The surface covered by this nanobody runs across an acidic helix, the loops on either side of it and some neighbouring hydrophobic strand residues. It belongs to the MlrC N-terminal domain-containing protein of a SAR324 cluster bacterium.

Target sequence: MAKRKRIAIGGISTECSTYSPLFQTAADFKKVQGSLLVDLVDFPFEKYEIDVHPLSYLKSIPGGPVEAGFYAKTKGEFMEQIKDACPLDGVLLLMHGAMYVPGIEDPEEDWISAVRGVVGKHCIISVCFDIHGNVSDKTSGT

Starting nanobody: QVQLVESGGGLVQAEGSLRLSCLVSGDTSGAIFMGWYRQAPGKQREFVARIIGGAGIKYADSVRGRFTISKDNSKKTLYLQMGSLQPEDTAVYYCRLLSYEEYWGQGTQVTVSS

Predicted complex (target, then binder):
């Protein structure tokens, strides 16, 4: 009998302007988690016999660079959530692709590499960009 | 098991163009991320451009508008089209693949003369 796959979902999504002097911090991000995150992804997990494990999804409206201390703390908290959900067959990361953090060349890559370090070589990592923008182009968004 | 081989580097005059290629061989299942990085003499390796999941494209600010990253899945090749080249673009350019493990190519030298 086929074993159900264990898939975590979560991530961080923001679009940054590098010339803005105002850094984004915790107050700039909205957190989506639990059943709200599962509903947001709007994918038929049960149809495909997937045990979904919603983590945190942090989203802000476009703004300045993400403050480095906040980034490091938030990344660390997310890695603990991933660790607590292991063993995992997959992780679906929700990201935007245009995040800027002083001192980090590619924050999305930094986040993805950290996830790989926690889940090991036998877990599939997939990335979905701008889920609200791509899915709800016709509705009011950020 | 995965190998990355860059090509297309060379000497070019300022305002010139080059296209770098990165041929990927071996098992590419699980590939998440492909990108280009560069390292000038005496400097740290820096980000240039990357693709995540076939669509998530990002450029370093210093190259946005001048460089274009793309890939051809049928040829297992990642490209970097470099236009309006300046002496500051002189570096060894490296291809990177993140899958189940991290892989780097050997690098290809790009030299831009004034």
């Amino acid at each position: 009998m086929a074993k159900r796959k264990r898939i975590a979902i979560g991530g961080i999504s923001t679009e940054c302007s590098t010339y803005s002097p105002l850094f984004q911090t915790a107050a700039d991000f909205k957190k989506v988690q639990g059943s709200l995150l599962v509903d947001l992804v709007d994918f038929p997990f049960e149809k495909y016999e997937i045990d979904v494990h919603p983590l945190s999804y942090l989203k802000s409206i476009p703004g300045g660079p993400v403050e480095a201390g906040f980034y490091a703390k938030t990344k660390g908290e997310f890695m603990e959530q991933i660790k607590d959900a292991c063993p995992l067959d997959g992780v679906l990361l929700l990201m935007h692709g245009a995040m800027y953090v002083p001192g980090i060349e590619d924050p999305e890559e930094d986040w993805i590499s950290a996830v790989r370090g926690v889940v090991g070589k036998h877990c599939i990592i997939s990335v979905c960009f701008d889920i609200h923008g791509n899915v709800s182009d016709k509705t009011s968004g950020t | 098991q995965v190998q990355l081989v860059e090509s297309g580097g060379g000497l070019v005059q300022a305002e010139g163009s080059l296209r770098l290629s990165c041929l990927v061989s071996g098992d590419t299942s699980g590939a998440i991320f492909m990108g280009w990085y560069r390292q000038a003499p005496g400097k740290q390796r820096e980000f240039v451009a990357r693709i995540i999941g076939g669509a998530g494209i990002k450029y370093a600010d210093s190259v946005r508008g001048r460089f274009t990253i793309s890939k051809d899945n049928s040829k297992k090749t990642l490209y970097l089209q470099m236009g309006s080249l300046q002496p500051e673009d002189t570096a060894v350019y490296y291809c990177r693949l993140l899958s189940y493990e991290e892989y780097w190519g050997q690098g290809t030298q790009v030299t831009v003369s004034s």

Structures and outcomes were computed rather than measured, with binding changes taken from how a structure predictor scored each variant's interface. Numbering is sequential along each chain, not by an antibody scheme. Mutations were all in the nanobody, each trial being made on the parent sequence, the best design up to that point.

The first trial changed leucine 98 to glutamate in CDR3, where the leucine had grazed target Ile112 and Ser113. The predicted effect was negative. The model could not place the variant reliably, perhaps because a carboxylate sat poorly against a greasy spot on an acidic helix.

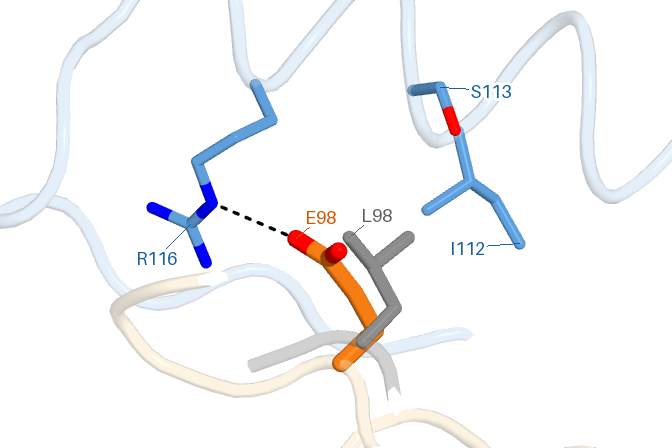
Leucine 98 to glutamate near Ile112, Ser113 and Arg116, with the old side chain gray, the new one orange and target residues blue. These views use one predicted model apiece and draw its polar contacts as dashes; the text goes by what most predictions agree on, which may be fewer bonds.

Trial 2 paired phenylalanine 33 to isoleucine in CDR1 with isoleucine 52 to glutamate in CDR2. Phe33 had rested on target Glu109, and Ile52 on Ile112, Val127 and Phe129. The pair was inferior by the score, with no trustworthy pose. Charge in that hydrophobic patch was a plausible cause, though the mutations were not separated.

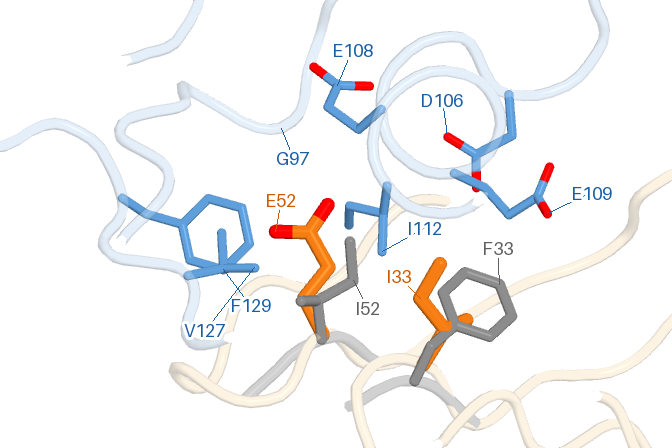
Isoleucine 52 to glutamate and phenylalanine 33 to isoleucine, overlaid on the earlier pose near Glu109, Ile112, Val127 and Phe129.

Trial 3 combined isoleucine 32 to aspartate with isoleucine 52 to methionine. Ile32, in CDR1, had packed against target Ile112 and Ile125, beside Ile52's patch. A predicted loss followed, and the docking was uncertain. Aspartate would be costly to bury between isoleucines, but the methionine may have contributed too.

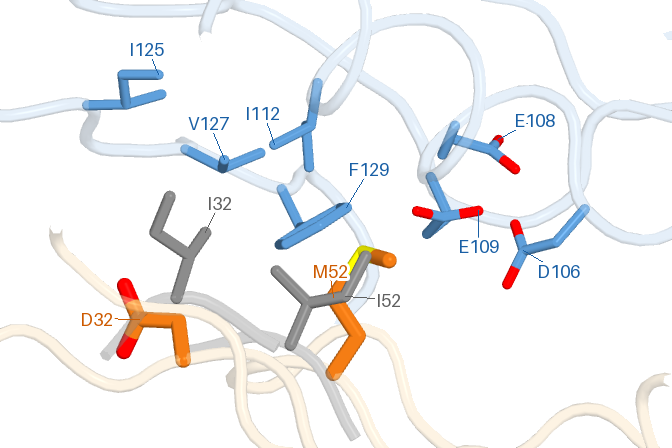
Isoleucine 52 to methionine and isoleucine 32 to aspartate near Ile112, Ile125, Val127 and Phe129.

Trial 4 took tyrosine 100 to leucine, replacing a CDR3 ring that lay against target Lys121. The predicted effect was negative, and no dependable pose emerged. Leucine may have offered the lysine's long chain a poorer surface than the flat ring did.

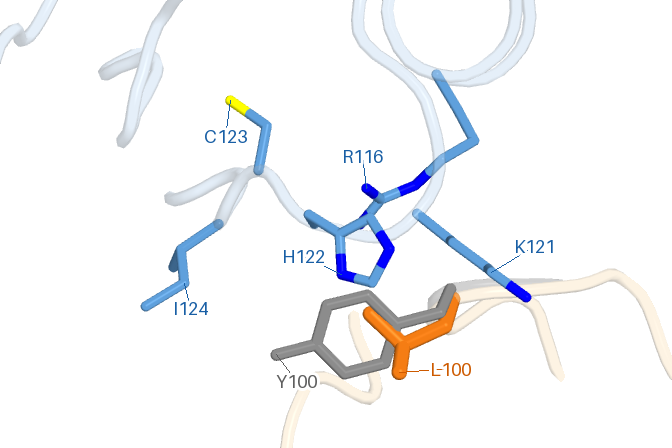
Tyrosine 100 to leucine near Arg116, Lys121 and His122.

In trial 5, arginine 50 to histidine replaced a CDR2 residue that formed salt bridges with target Asp106 and Glu108. This was inferior by the score, leaving the placement unresolved. Histidine, shorter and mostly neutral, probably could not engage both acids.

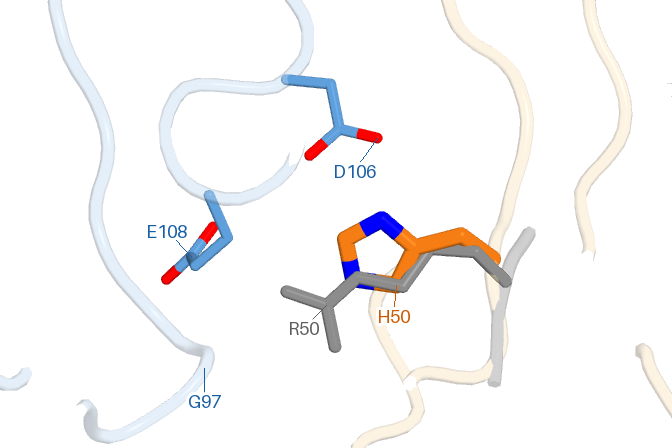
Arginine 50 to histidine near Gly97, Asp106 and Glu108.

Trial 6 joined lysine 58 to arginine with tyrosine 100 to lysine. Lys58, in CDR2, had hydrogen-bonded to the backbone of target Met99, while Tyr100 leaned on Lys121. The result was a predicted gain, and both mutations entered the parent sequence. Arg58 bonded to the backbones of Met99 and Glu105 and packed on Asp106. Lys100 only brushed Arg116 and Lys121, and binder Ile52 lost contact with Ile112. Arginine's additional hydrogen-bond donors seemed the likelier benefit, although it was not tested alone.

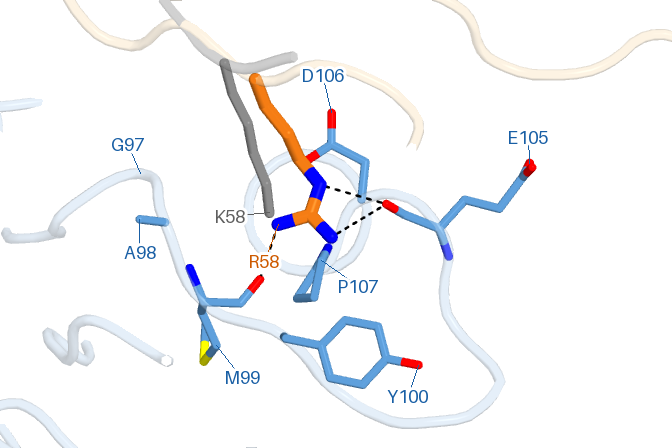
Lysine 58 to arginine near Met99, Glu105 and Asp106.

Trial 7 made phenylalanine 33 to glycine and lysine 100 to tyrosine. The phenylalanine had covered target Glu109, and the lysine had skimmed Arg116 and Lys121. The predicted loss was large, with no credible pose. Glycine would remove the packing on Glu109 and could loosen CDR1, but this trial alone could not apportion blame.

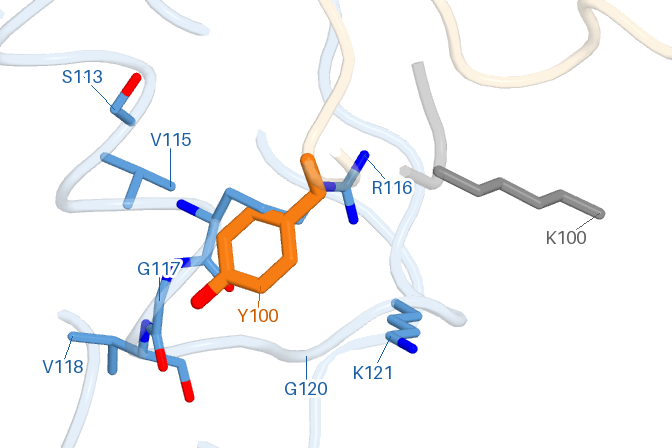
Lysine 100 to tyrosine, overlaid on the earlier pose near Arg116 and Lys121.

Trial 8 tried phenylalanine 33 to valine, again over target Glu109, with isoleucine 57 to leucine at a CDR2 position lacking any lasting contact. The variant was inferior by the score. Val33 packed on both Glu109 and Ile112, and Leu57 just reached Gly97, so lost contacts did not explain the result.

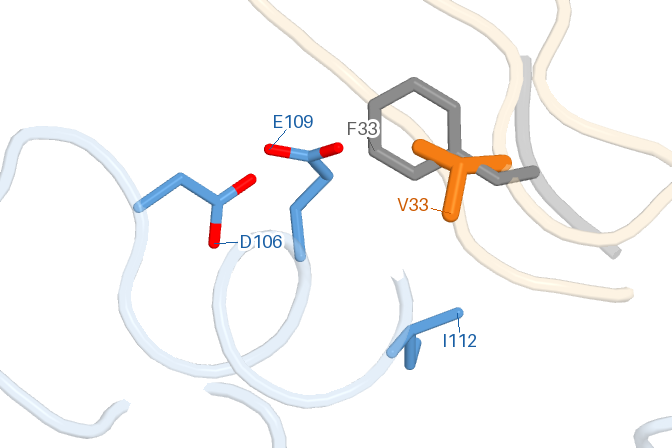
Phenylalanine 33 to valine near Asp106, Glu109 and Ile112.

Trial 9 changed isoleucine 52 to phenylalanine, where the isoleucine sat on target Val127 and Phe129. The predicted effect was negative, and the complex was not modelled with confidence. With glutamate and methionine also appearing in losing variants, the site may have required isoleucine's compact shape as well as its hydrophobicity.

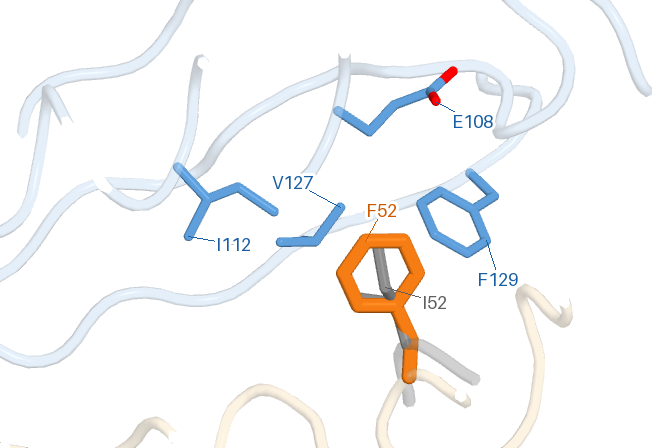
Isoleucine 52 to phenylalanine near Ile112, Val127 and Phe129.

Trial 10 combined isoleucine 32 to threonine with arginine 58 to tyrosine. Ile32 had contacted target Ile112 and Ile125, and Arg58 had held Met99, Glu105 and Asp106. The design was far inferior by the score and had no reliable placement. Lost hydrophobic packing, lost charge beside the acidic loop, or both could have been responsible.

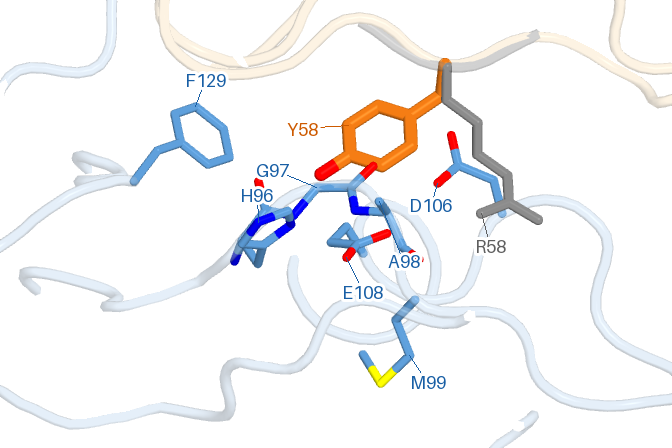
Arginine 58 to tyrosine, overlaid on the earlier pose near Met99, Asp106 and Glu108.

Trial 11 brought glycine 54 to valine in CDR2 and lysine 100 to tryptophan. Gly54 had no persistent partner, and Lys100 lightly touched target Arg116 and Lys121. This gave a predicted loss. Trp100 spread across Lys121, His122, Cys123 and Ile124, while Val54 stayed off the target. The broader contact did not account for the outcome; valine may have strained a turn that suited glycine.

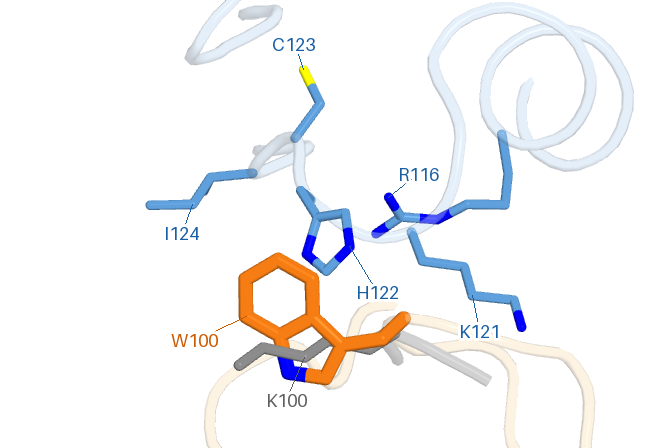
Lysine 100 to tryptophan near Lys121, His122, Cys123 and Ile124.

Trial 12 substituted at the residue bridging target Asp106 and Glu108, taking arginine 50 to tyrosine. The predicted effect was strongly negative, and the pose was unreliable. A bulky neutral ring presumably left both carboxylates without their positive partner.

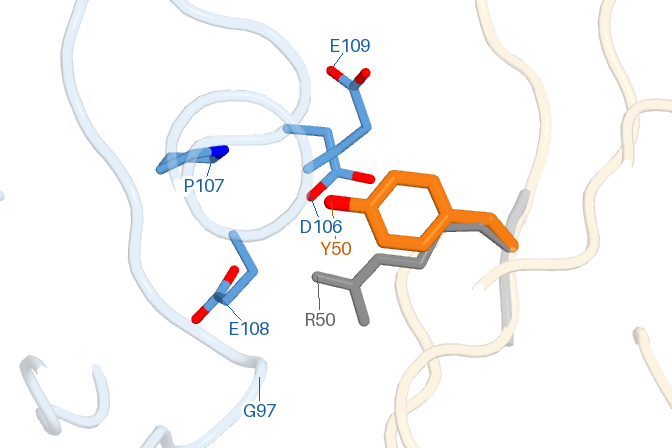
Arginine 50 to tyrosine, overlaid on the earlier pose near Asp106, Glu108 and Glu109.

Trial 13 paired arginine 50 to glycine with glycine 56 to aspartate. Arg50 had held the same two acids, and Gly56, also in CDR2, had grazed target Phe129. A large predicted loss resulted, without a convincing pose. This fitted a need for arginine's charge and reach, though adding an acid near an acidic surface may also have hurt.

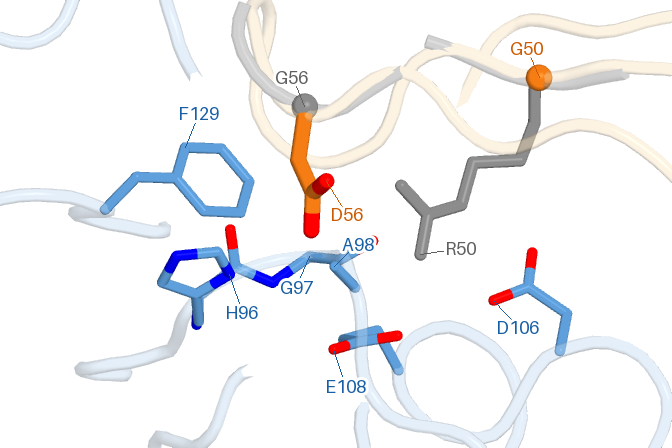
Arginine 50 to glycine and glycine 56 to aspartate, overlaid on the earlier pose near Asp106, Glu108 and Phe129.

Trial 14 made phenylalanine 33 to methionine, over target Glu109, and alanine 55 to valine, at a CDR2 position with no regular contact. The pair was superior by the score, and both were carried forward. Met33 kept the packing on Glu109, and Val55 lightly met Phe129. Methionine's flexibility or valine's extra hydrophobic reach might have helped, but neither was isolated.

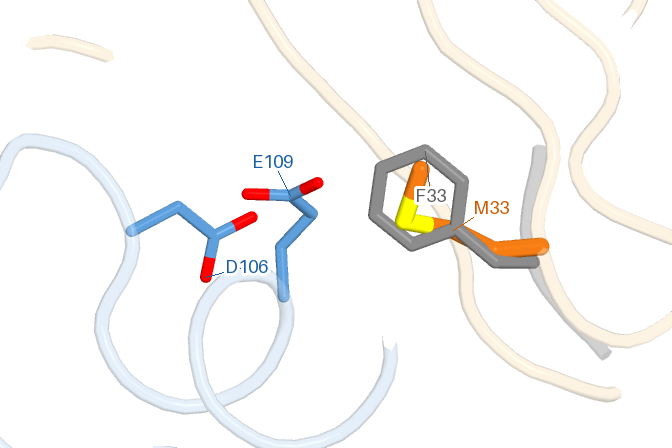
Phenylalanine 33 to methionine near Asp106 and Glu109.

Trial 15 changed glutamate 102 to threonine, at a CDR3 position without a steady target partner. The predicted effect was positive, so it joined the parent sequence. Thr102 made no lasting contact either. Any benefit was probably indirect, perhaps from less negative charge near an acidic site or a better-supported loop.

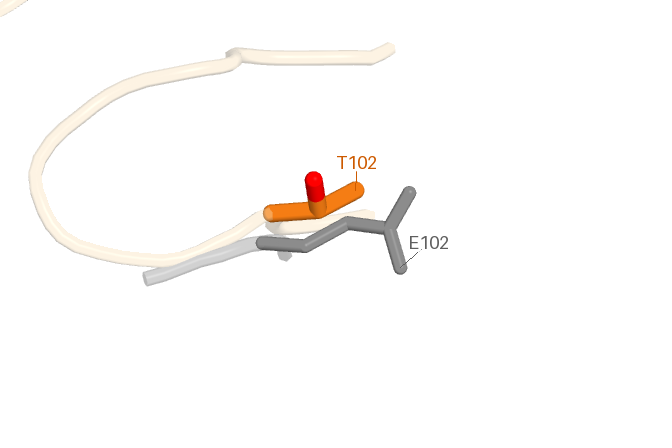
Glutamate 102 to threonine, with no target residue close enough to draw.

In trial 16, alanine 31 to valine altered a CDR1 residue that had no consistent contact. It produced a predicted loss. Val31 also stayed clear of the target, but binder Arg58 lost a salt bridge that it had by then formed with Asp106. The branched side chain may have shifted the loop and, with it, the docking.

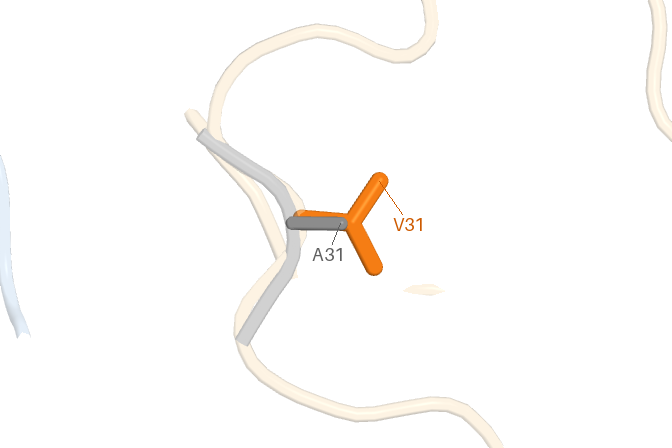
Alanine 31 to valine, with no target residue close enough to draw.

Trial 17 combined valine 55 to isoleucine with serine 99 to asparagine. Val55 had brushed target Phe129, and the backbone of Ser99, in CDR3, had hydrogen-bonded to Arg116. The variant was far inferior by the score. Asn99 kept that bond, while Ile55 no longer held contact with Phe129. So small a difference did not explain so large a drop.

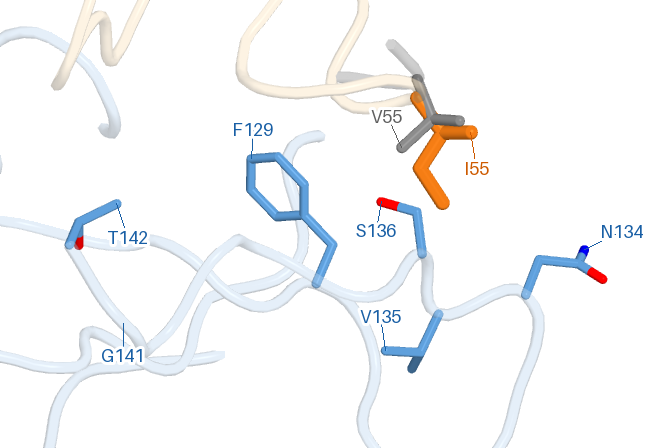
Valine 55 to isoleucine near Phe129, Asn134 and Val135.

Trial 18 took lysine 100 to tyrosine on its own, the lysine by now packing against target Lys121. This was a predicted gain and was kept. Tyr100 lay against both Lys121 and His122, probably supplying a flat surface while removing repulsion between like charges. In hindsight, this pointed to Arg58 for the gain in trial 6 and Gly33 for the loss in trial 7, although the backgrounds differed.

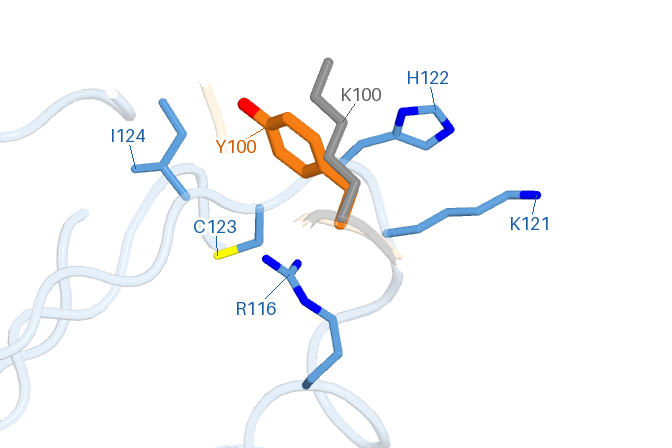
Lysine 100 to tyrosine near Arg116, Lys121 and His122.

That design was the overall best, differing from the start by Met33, Val55, Arg58 and Thr102. It was far superior to the start by the score, with moderate confidence in its predicted interface.

Final nanobody: QVQLVESGGGLVQAEGSLRLSCLVSGDTSGAIMMGWYRQAPGKQREFVARIIGGVGIRYADSVRGRFTISKDNSKKTLYLQMGSLQPEDTAVYYCRLLSYETYWGQGTQVTVSS

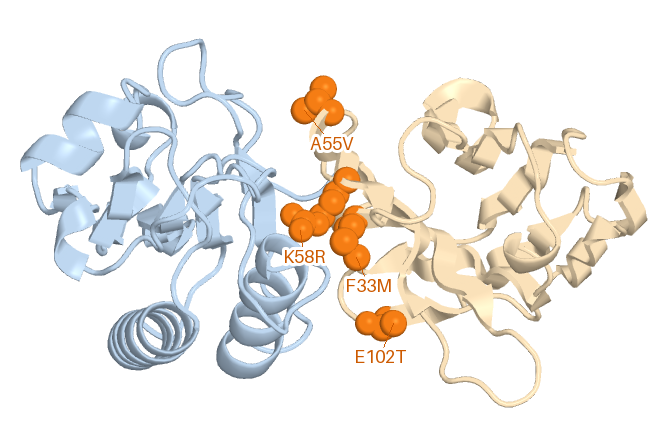
The whole final complex, with the target pale blue, the binder pale orange and side chains that differ from the start as orange spheres.

The predictions favored long, positively charged side chains facing the target's acids: binder Arg50 at Asp106 and Glu108, and Arg58 bonding to the Met99 and Glu105 backbones while also pairing with Glu108. They favored compact hydrophobics beside these, with Ile32 on target Ile112 and Ile125, and Ile52 on Val127 and Phe129. The best design also had methionine at 33 over Glu109, valine at 55, tyrosine at 100 against Lys121 and His122, and neutral threonine at 102. Binder Arg96 paired with Glu109, Glu101 paired with Lys121 and framework Phe47 packed on Glu105, but these three were never varied.

The predictions disfavored replacing Arg50, enlarging Ile52 or Ala31, and putting acid at 98. On the weaker evidence of paired mutations, they also argued against polar residues at 32 or 52 and against glycine or branched residues at 33. Touching more target residues was not in itself enough for a predicted gain.